Client: The target is archaeal elongation factor 1-beta: MGIAAVKIKIMPTSPEVDLERIEETAKELVESMGGKNCNFEEEPIAFGLKAIIAFFAWPEELELEDLEDSLNSIEDVSSIQVIDMRRALG

The starting nanobody, numbered sequentially along its chain, is: QVQLVESGGGLVQAGGSLRLSCAASGFTKRILLMAWYRQAPGKEREWVAAIPIHGGSPKYADSVKGRFTISRDNAKNTVYLQMNSLKPEDTAVYYCYVLSNHKYWGQGTQVTVSA

Predicted structure:
Amino acid sequence: MGIAAVKIKIMPTSPEVDLERIEETAKELVESMGGKNCNFEEEPIAFGLKAIIAFFAWPEELELEDLEDSLNSIEDVSSIQVIDMRRALG
Amino acid sequence: QVQLVESGGGLVQAGGSLRLSCAASGFTKRILLMAWYRQAPGKEREWVAAIPIHGGSPKYADSVKGRFTISRDNAKNTVYLQMNSLKPEDTAVYYCYVLSNHKYWGQGTQVTVSA
Repeated sequence: MGIAAVKIKIMPTSPEVDLERIEETAKELVESMGGKNCNFEEEPIAFGLKAIIAFFAWPEELELEDLEDSLNSIEDVSSIQVIDMRRALG
Repeated sequence: QVQLVESGGGLVQAGGSLRLSCAASGFTKRILLMAWYRQAPGKEREWVAAIPIHGGSPKYADSVKGRFTISRDNAKNTVYLQMNSLKPEDTAVYYCYVLSNHKYWGQGTQVTVSA
């Protein structure tokens, strides 16, 4: 019943990676697996490399680990880290 | 060289069942998710069911929950849609969808449910 506001950091493998493709693929996965309102920001790291920060609503009853595994399988992603998860009543 | 081959469509009376199949071949990148969409004439294509390849349970649109079951055979790279208790409003072209490095669509298979 409960909804969580989730923030996940997606690290690409290199600065040359197509961030838009990763974002589109991640959005499809999040929303296909039960998430809603998935949006992104890009965070510069160093030497042209940018992290992708995904923000979405996630039903608390669903296993977030399953989503993490799917996101980690996206081509050109080096790591996935949940950096914030807050309960949102609604 | 990517191919999605759908089969199993046809004409059926309300209350009946059909099983759709989609065989995926020619992929050189990982498949992340397989799904079914449908489109009735004059309507937008709508999502029906999805199954992620890595973990995760199948997900269904509210209109088909309890009646449709999506499943997959990893050895054959094939996704199935078992459709039970069919209603006339299920009439549509059903499309296989595969998410990999790109979005891939099948050619569609017609399902017609008569009253």

Consultant: Every structure and binding effect discussed here is predicted by computation, not measured.

Client: What does isoleucine in place of the binder's Leu32, in CDR1, do?

Consultant: It is predicted to be damaging. Leucine rests against the target's Leu29, Ser73 and Ile74, whereas the isoleucine candidate has no reliable binding pose. Branching nearer the backbone may fit this patch poorly. The starting design remains the incumbent.

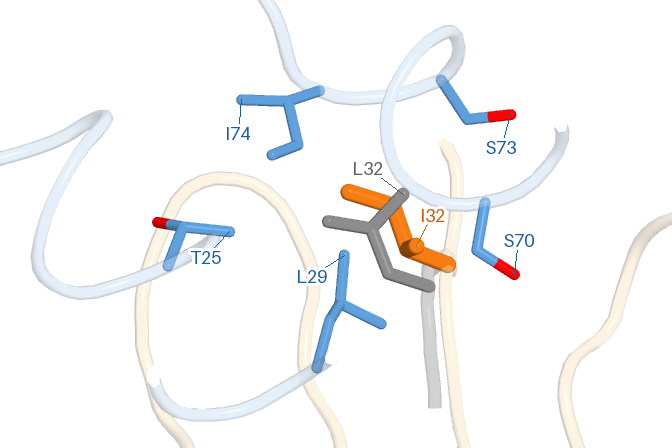
Isoleucine in place of Leu32 near target Leu29, Ser73 and Ile74, with the old side chain gray, the new one orange and target residues blue. Here and below, any dashes link polar atoms that lie close in one sampled model; a bond that most other predictions lack is treated as absent in the text.

Client: And valine in place of His54 with tyrosine in place of Lys59, both in CDR2?

Consultant: This candidate comes out ahead in the prediction and becomes the incumbent. Val54 keeps histidine's contact with target Asp69 but gives up Ser70 and a hydrogen bond to Ser73. Lys59 lies against target Met33 and Gly34, while Tyr59 covers Met33 and Leu62 and hydrogen-bonds to Asp66, plausibly suiting a greasy patch with an acidic edge. The binder's Leu33, Trp47 and Ala50 also settle against target Ser32, though its Gly56 loses a backbone hydrogen bond to Asp66. This comparison cannot credit either edit alone.

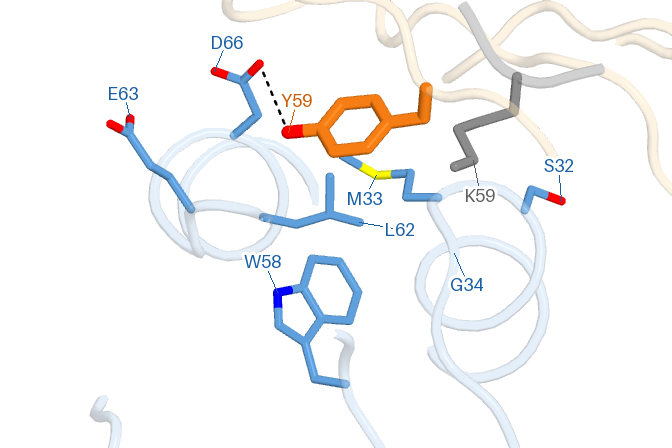
Tyrosine in place of Lys59, with target Met33, Leu62 and Asp66.

Client: What about arginine in place of Lys29 in CDR1, plus tyrosine in place of Ser100 in CDR3?

Consultant: The pair is expected to reduce affinity sharply, so it is dropped. In the incumbent, Lys29 forms a salt bridge with target Glu75 and Ser100 grazes target Thr25. The candidate finds no dependable pose. Both side chains grow, so crowding is possible, but either could be responsible.

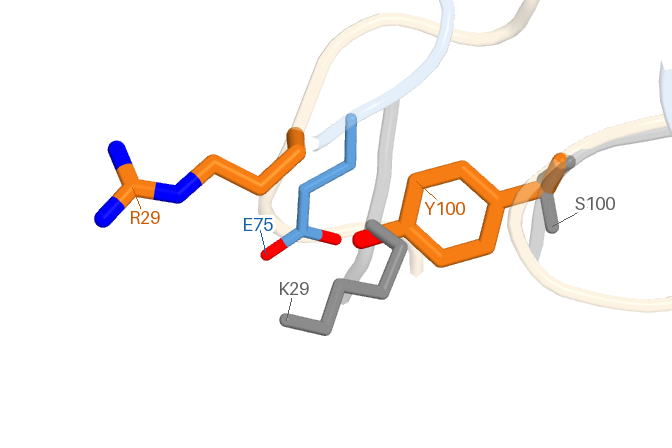
Arginine in place of Lys29 and tyrosine in place of Ser100, with target Glu75.

Client: Suppose CDR3 has asparagine in place of Lys103?

Consultant: That is predicted to be tolerated, with no real gain, and the incumbent stays. Lysine lies along target Glu28 and forms a salt bridge, while neutral asparagine only brushes it. The charge pair apparently adds little, as is common where water competes.

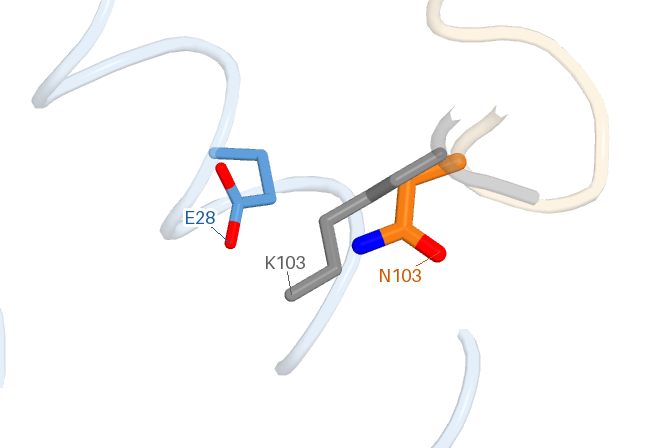
Asparagine in place of Lys103, with target Glu28.

Client: How about histidine in place of Ser57 in CDR2, with threonine in place of Ser100?

Consultant: Together they are predicted to be advantageous, and both are carried forward. Ser57's hydrogen bond to target Asp66 gives way to a glancing histidine contact, and Thr100 only skims target Thr25, as serine does. These contacts do not explain the gain or show which edit supplies it.

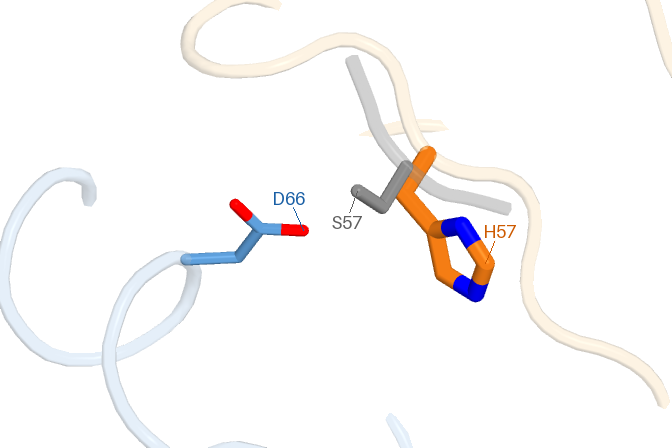
Histidine in place of Ser57, with target Asp66.

Client: What happens with glycine in place of Ala50, in CDR2?

Consultant: Affinity is expected to be greatly enhanced, making this the new incumbent. Alanine's methyl group presses on target Ser32, whereas glycine hardly reaches it, and the binder's Pro52 now packs against target Asp66. My inference is that removing the methyl lets the surfaces seat more closely, so a lost contact can be useful.

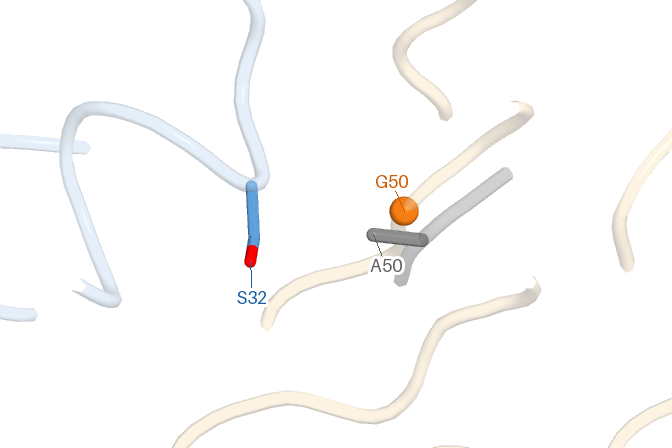
Glycine in place of Ala50, with target Ser32.

Client: And aspartate in place of Tyr97, at the base of CDR3?

Consultant: It comes out far behind in the prediction and is set aside. Tyrosine hydrogen-bonds to target Glu28, but aspartate puts a negative charge beside that acid, probably repelling it. The binder's Tyr37 picks up a hydrogen bond to Glu28, while its Pro52 and Tyr59 lose their packing against target Asp66.

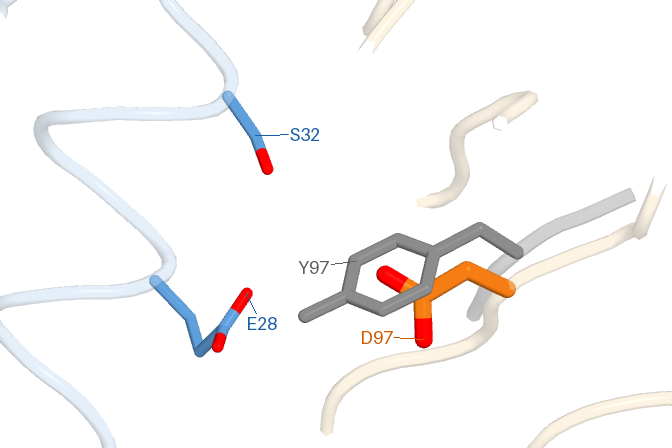
Aspartate in place of Tyr97, with target Glu28 and Ser32.

Client: What does proline in place of Lys103 do?

Consultant: The prediction is essentially level, so the incumbent keeps lysine. Proline makes no lasting contact with the target, giving up both the packing and the salt bridge at Glu28. As with asparagine, this suggests that position 103 carries little of the interface.

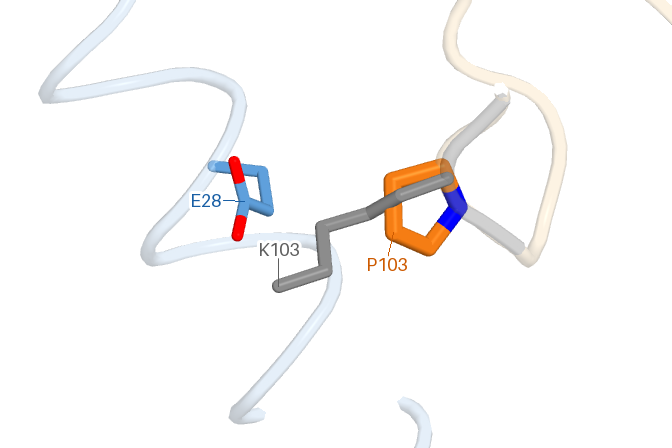
Proline in place of Lys103, with target Glu28.

Client: What about phenylalanine in place of Leu32?

Consultant: This edit is expected to reduce affinity and is not kept. Leucine sits on target Leu29 and Ser73, while the ring leaves Leu29 and lies on Thr25, Ser73 and Ile74. The binder's Lys29 loses its salt bridge to Glu75, and its Leu99 loses Thr25. Given the isoleucine result, the site seems to want leucine's shape as well as its hydrophobicity.

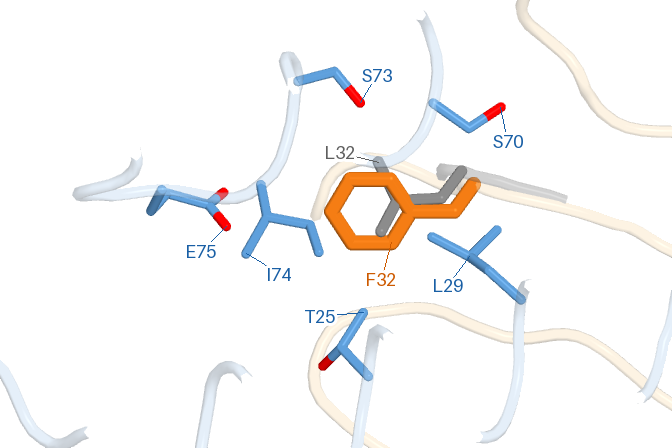
Phenylalanine in place of Leu32, with target Thr25, Leu29, Ser73 and Ile74.

Client: And phenylalanine in place of Leu32 together with glycine in place of Asn101, in CDR3?

Consultant: The combination is predicted to be severely damaging and is discarded. No trustworthy pose remains. In the incumbent, Asn101 only lightly touches target Arg21, Thr25 and Glu75. Since phenylalanine alone costs less, glycine seems to add harm in this pairing, perhaps by loosening the loop.

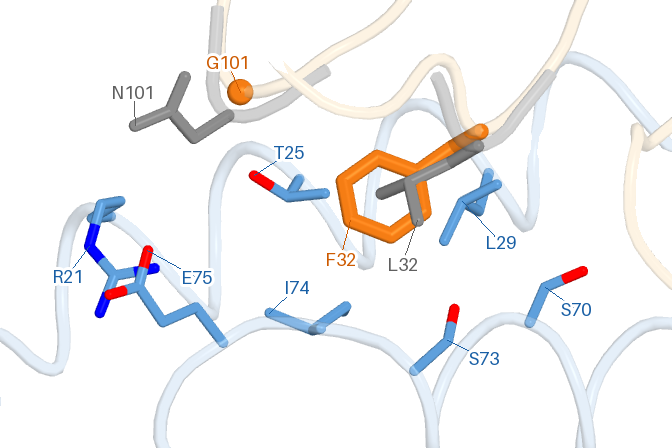
Phenylalanine in place of Leu32 and glycine in place of Asn101, with target Arg21, Thr25, Leu29 and Glu75.

Client: Within CDR2, how do leucine in place of Pro52 and serine in place of Gly56 fare?

Consultant: They fall far behind in the prediction, leaving the incumbent unchanged. Pro52 nestles against target Met33 and Asp66, and Gly56 just reaches Asp66, but the candidate cannot be placed with confidence. Proline and glycine both have unusual backbone preferences, so either replacement might distort the loop.

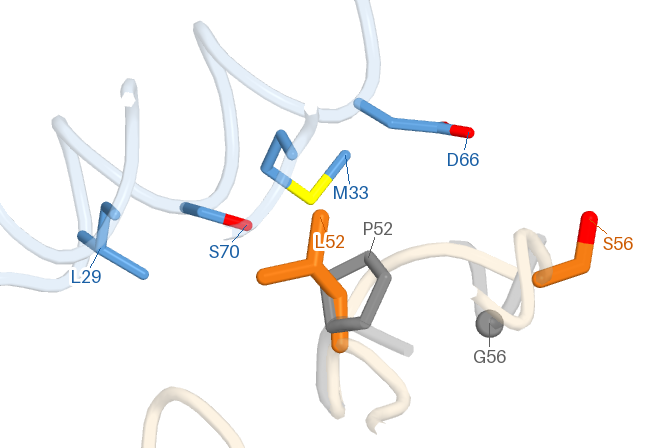
Leucine in place of Pro52 and serine in place of Gly56, with target Met33 and Asp66.

Client: What about phenylalanine in place of Gly50 and phenylalanine in place of Tyr97?

Consultant: A large loss of affinity is expected, and neither is kept. There is no credible pose to inspect. A ring at 50 may crowd target Ser32, where even alanine seems too big, while phenylalanine at 97 lacks the hydroxyl that bonds to target Glu28. Their effects cannot be separated.

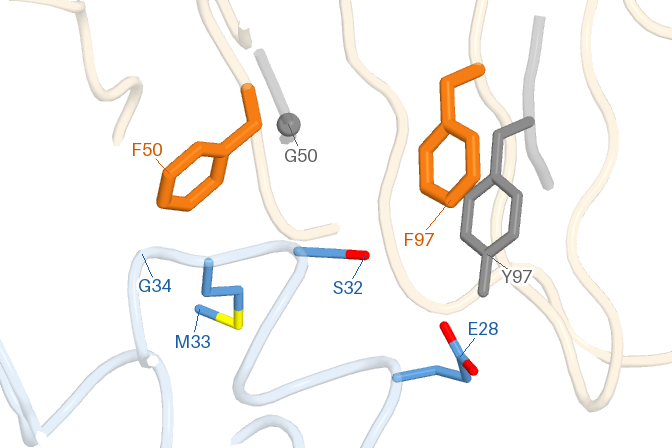
Phenylalanine in place of both Gly50 and Tyr97, with target Glu28, Ser32 and Met33.

Client: And aspartate in place of Gly50 with glutamate in place of Lys103?

Consultant: This candidate is predicted to be heavily damaging, so the incumbent stands. It has no settled pose. Aspartate would add bulk and charge beside target Ser32, and glutamate would turn attraction to target Glu28 into repulsion. Position 103 accepts neutral replacements, but that does not clear an acidic one of blame.

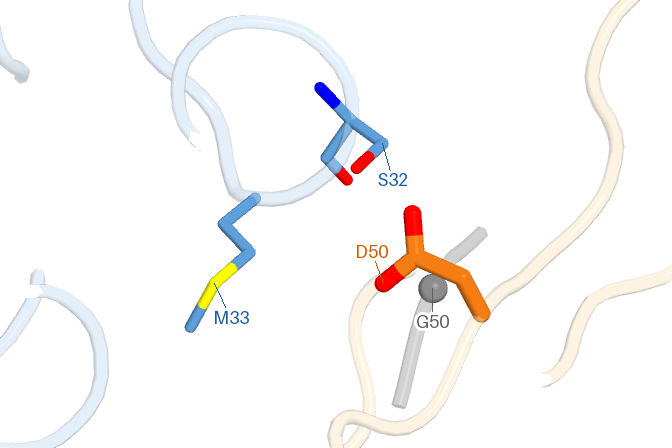
Aspartate in place of Gly50, with target Ser32 and Met33.

Client: What does serine in place of Tyr59 do?

Consultant: Serine comes out behind in the prediction, and tyrosine stays. Serine still touches target Met33 and Leu62 and hydrogen-bonds to Met33's backbone, but it loses tyrosine's packing and hydrogen bond at Asp66. The binder's His57 gains a backbone hydrogen bond to Asp66, apparently too little to replace the ring's reach.

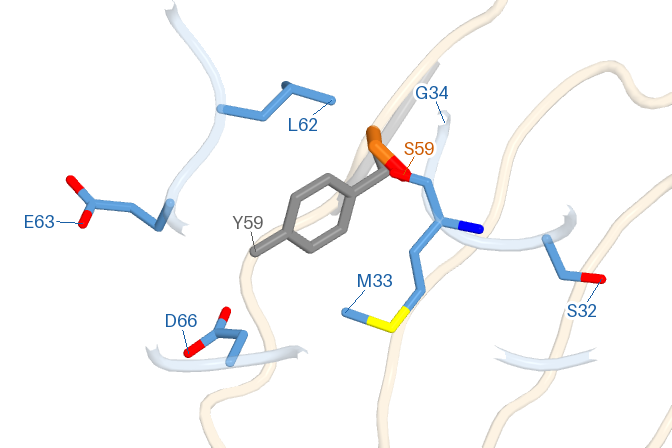
Serine in place of Tyr59, with target Met33, Leu62 and Asp66.

Client: And lysine in place of Tyr59, restoring the original residue?

Consultant: The reversal is expected to reduce affinity and is not adopted. Lysine touches target Met33 and forms a salt bridge with Asp66, but leaves Leu62, and the binder's Asp62 ends up near the like-charged target Glu61. Alongside serine, this suggests that tyrosine earns its place by spanning Met33, Leu62 and Asp66 together.

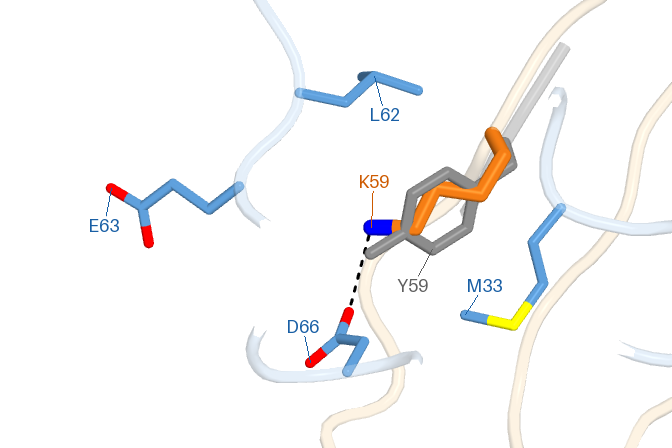
Lysine in place of Tyr59, with target Met33, Leu62 and Asp66.

Client: How about alanine in place of Leu33, in CDR1, and alanine in place of Pro52?

Consultant: The prediction puts this pair far behind the incumbent, which is retained. Leu33 covers the target's Leu29, Ser32 and Met33, and Pro52 meets its Met33 and Asp66. With both trimmed, no convincing pose emerges. Lost hydrophobic packing is a likely cause, though each edit's share is unknown.

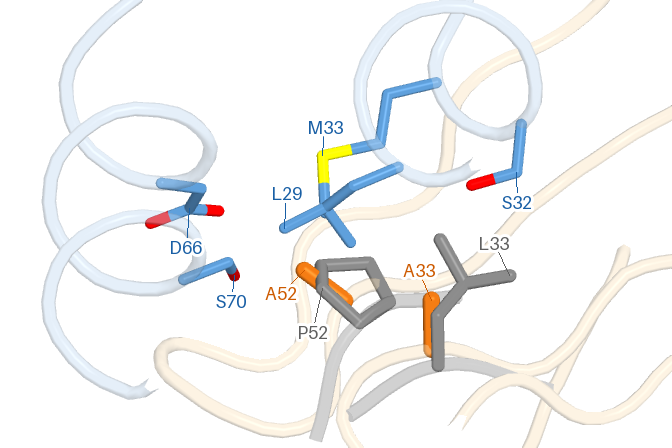
Alanine in place of both Leu33 and Pro52, with target Leu29, Ser32, Met33 and Asp66.

Client: What about serine in place of Lys29 with aspartate in place of Asn101?

Consultant: They are predicted to be tolerated but no better, so neither is carried forward. Ser29 loses the salt bridge to target Glu75, and Asp101 brings a like charge near that acid where asparagine only grazes it. The binder's Lys103 gains a salt bridge to target Glu24. That may compensate, or charges around Glu75 may simply matter little.

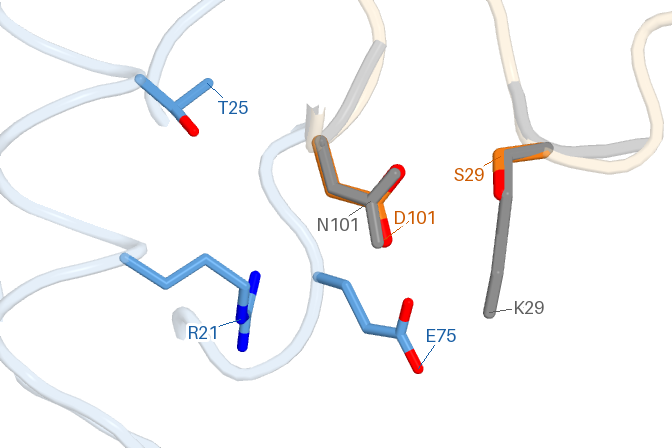
Serine in place of Lys29 and aspartate in place of Asn101, with target Arg21, Thr25 and Glu75.

Client: And lysine in place of Leu33 with leucine in place of Tyr59?

Consultant: These edits are expected to reduce affinity drastically and are dropped. The candidate's pose is too uncertain to read. Lysine would bring charge against the target's greasy Leu29 and Met33, and leucine cannot make tyrosine's hydrogen bond to target Asp66. Either or both could be the cause.

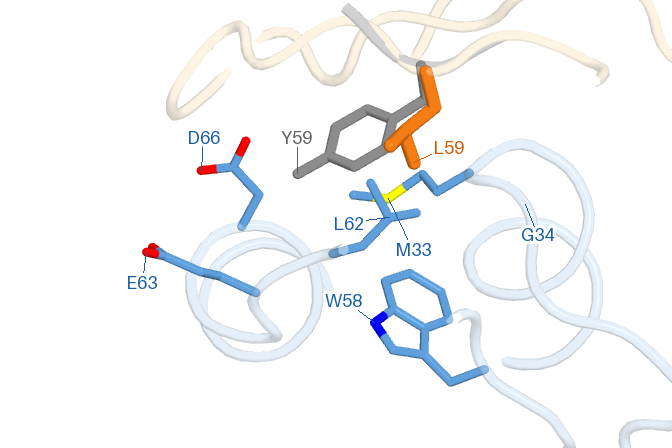
Leucine in place of Tyr59, laid onto the incumbent's pose, with target Met33, Leu62 and Asp66.

Client: What does valine in place of Leu33 do?

Consultant: Valine is predicted to be damaging, so leucine stays. It still meets the target's Leu29 and Ser32 but no longer reaches Met33. A shorter hydrophobic side chain seems to leave this site underfilled.

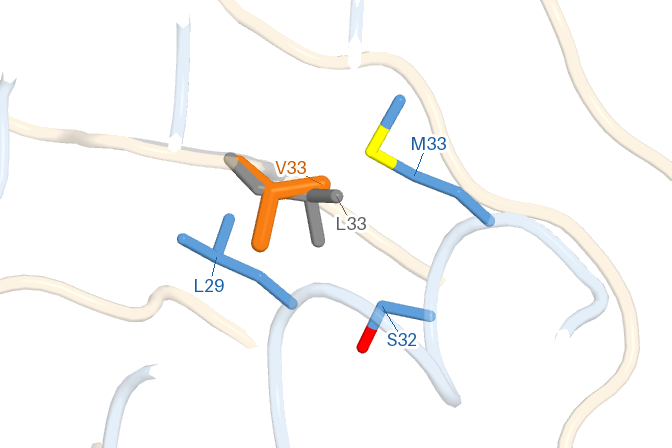
Valine in place of Leu33, with target Leu29, Ser32 and Met33.

Client: Which design is best overall?

Consultant: The incumbent carrying Gly50, Val54, His57, Tyr59 and Thr100. It comes out far ahead of the start in the prediction, with a confidently modelled interface.

Its sequence is: QVQLVESGGGLVQAGGSLRLSCAASGFTKRILLMAWYRQAPGKEREWVAGIPIVGGHPYYADSVKGRFTISRDNAKNTVYLQMNSLKPEDTAVYYCYVLTNHKYWGQGTQVTVSA

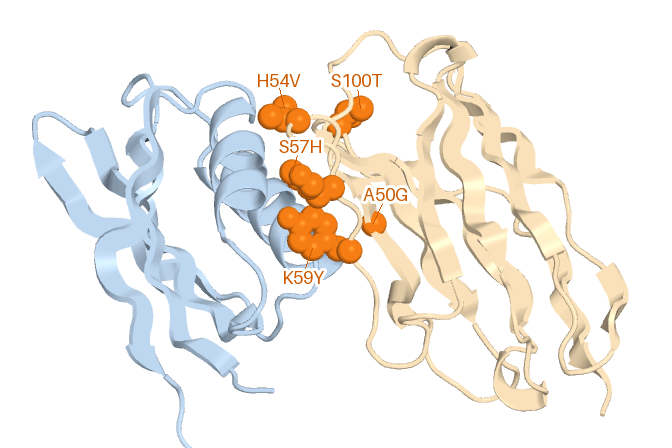
The final complex, with the target pale blue, the binder pale orange and side chains that differ from the start as orange spheres.

Client: So what does this target want from a binder?

Consultant: The predictions favor closely fitted hydrophobic packing on the target's Leu29 and Met33, with hydrogen bonds to the acids around them. On the binder, that means leucine at 32 and 33, tyrosine at 59 spanning target Met33, Leu62 and Asp66, and tyrosine at 97 bonding to target Glu28. Glycine at 50 appears to leave room for target Ser32, which the framework's Tyr37 and Trp47 hydrogen-bond in the final model. Pro52, Val54, His57 and Leu99 also contact the target, but their individual worth is not isolated.

The salt bridges from the binder's Lys29 and Lys103 look more negotiable. The predictions argue against a side chain at 50, an acid at 97, a differently shaped hydrophobe at 32, a shorter one at 33, and trading away the ring at 59.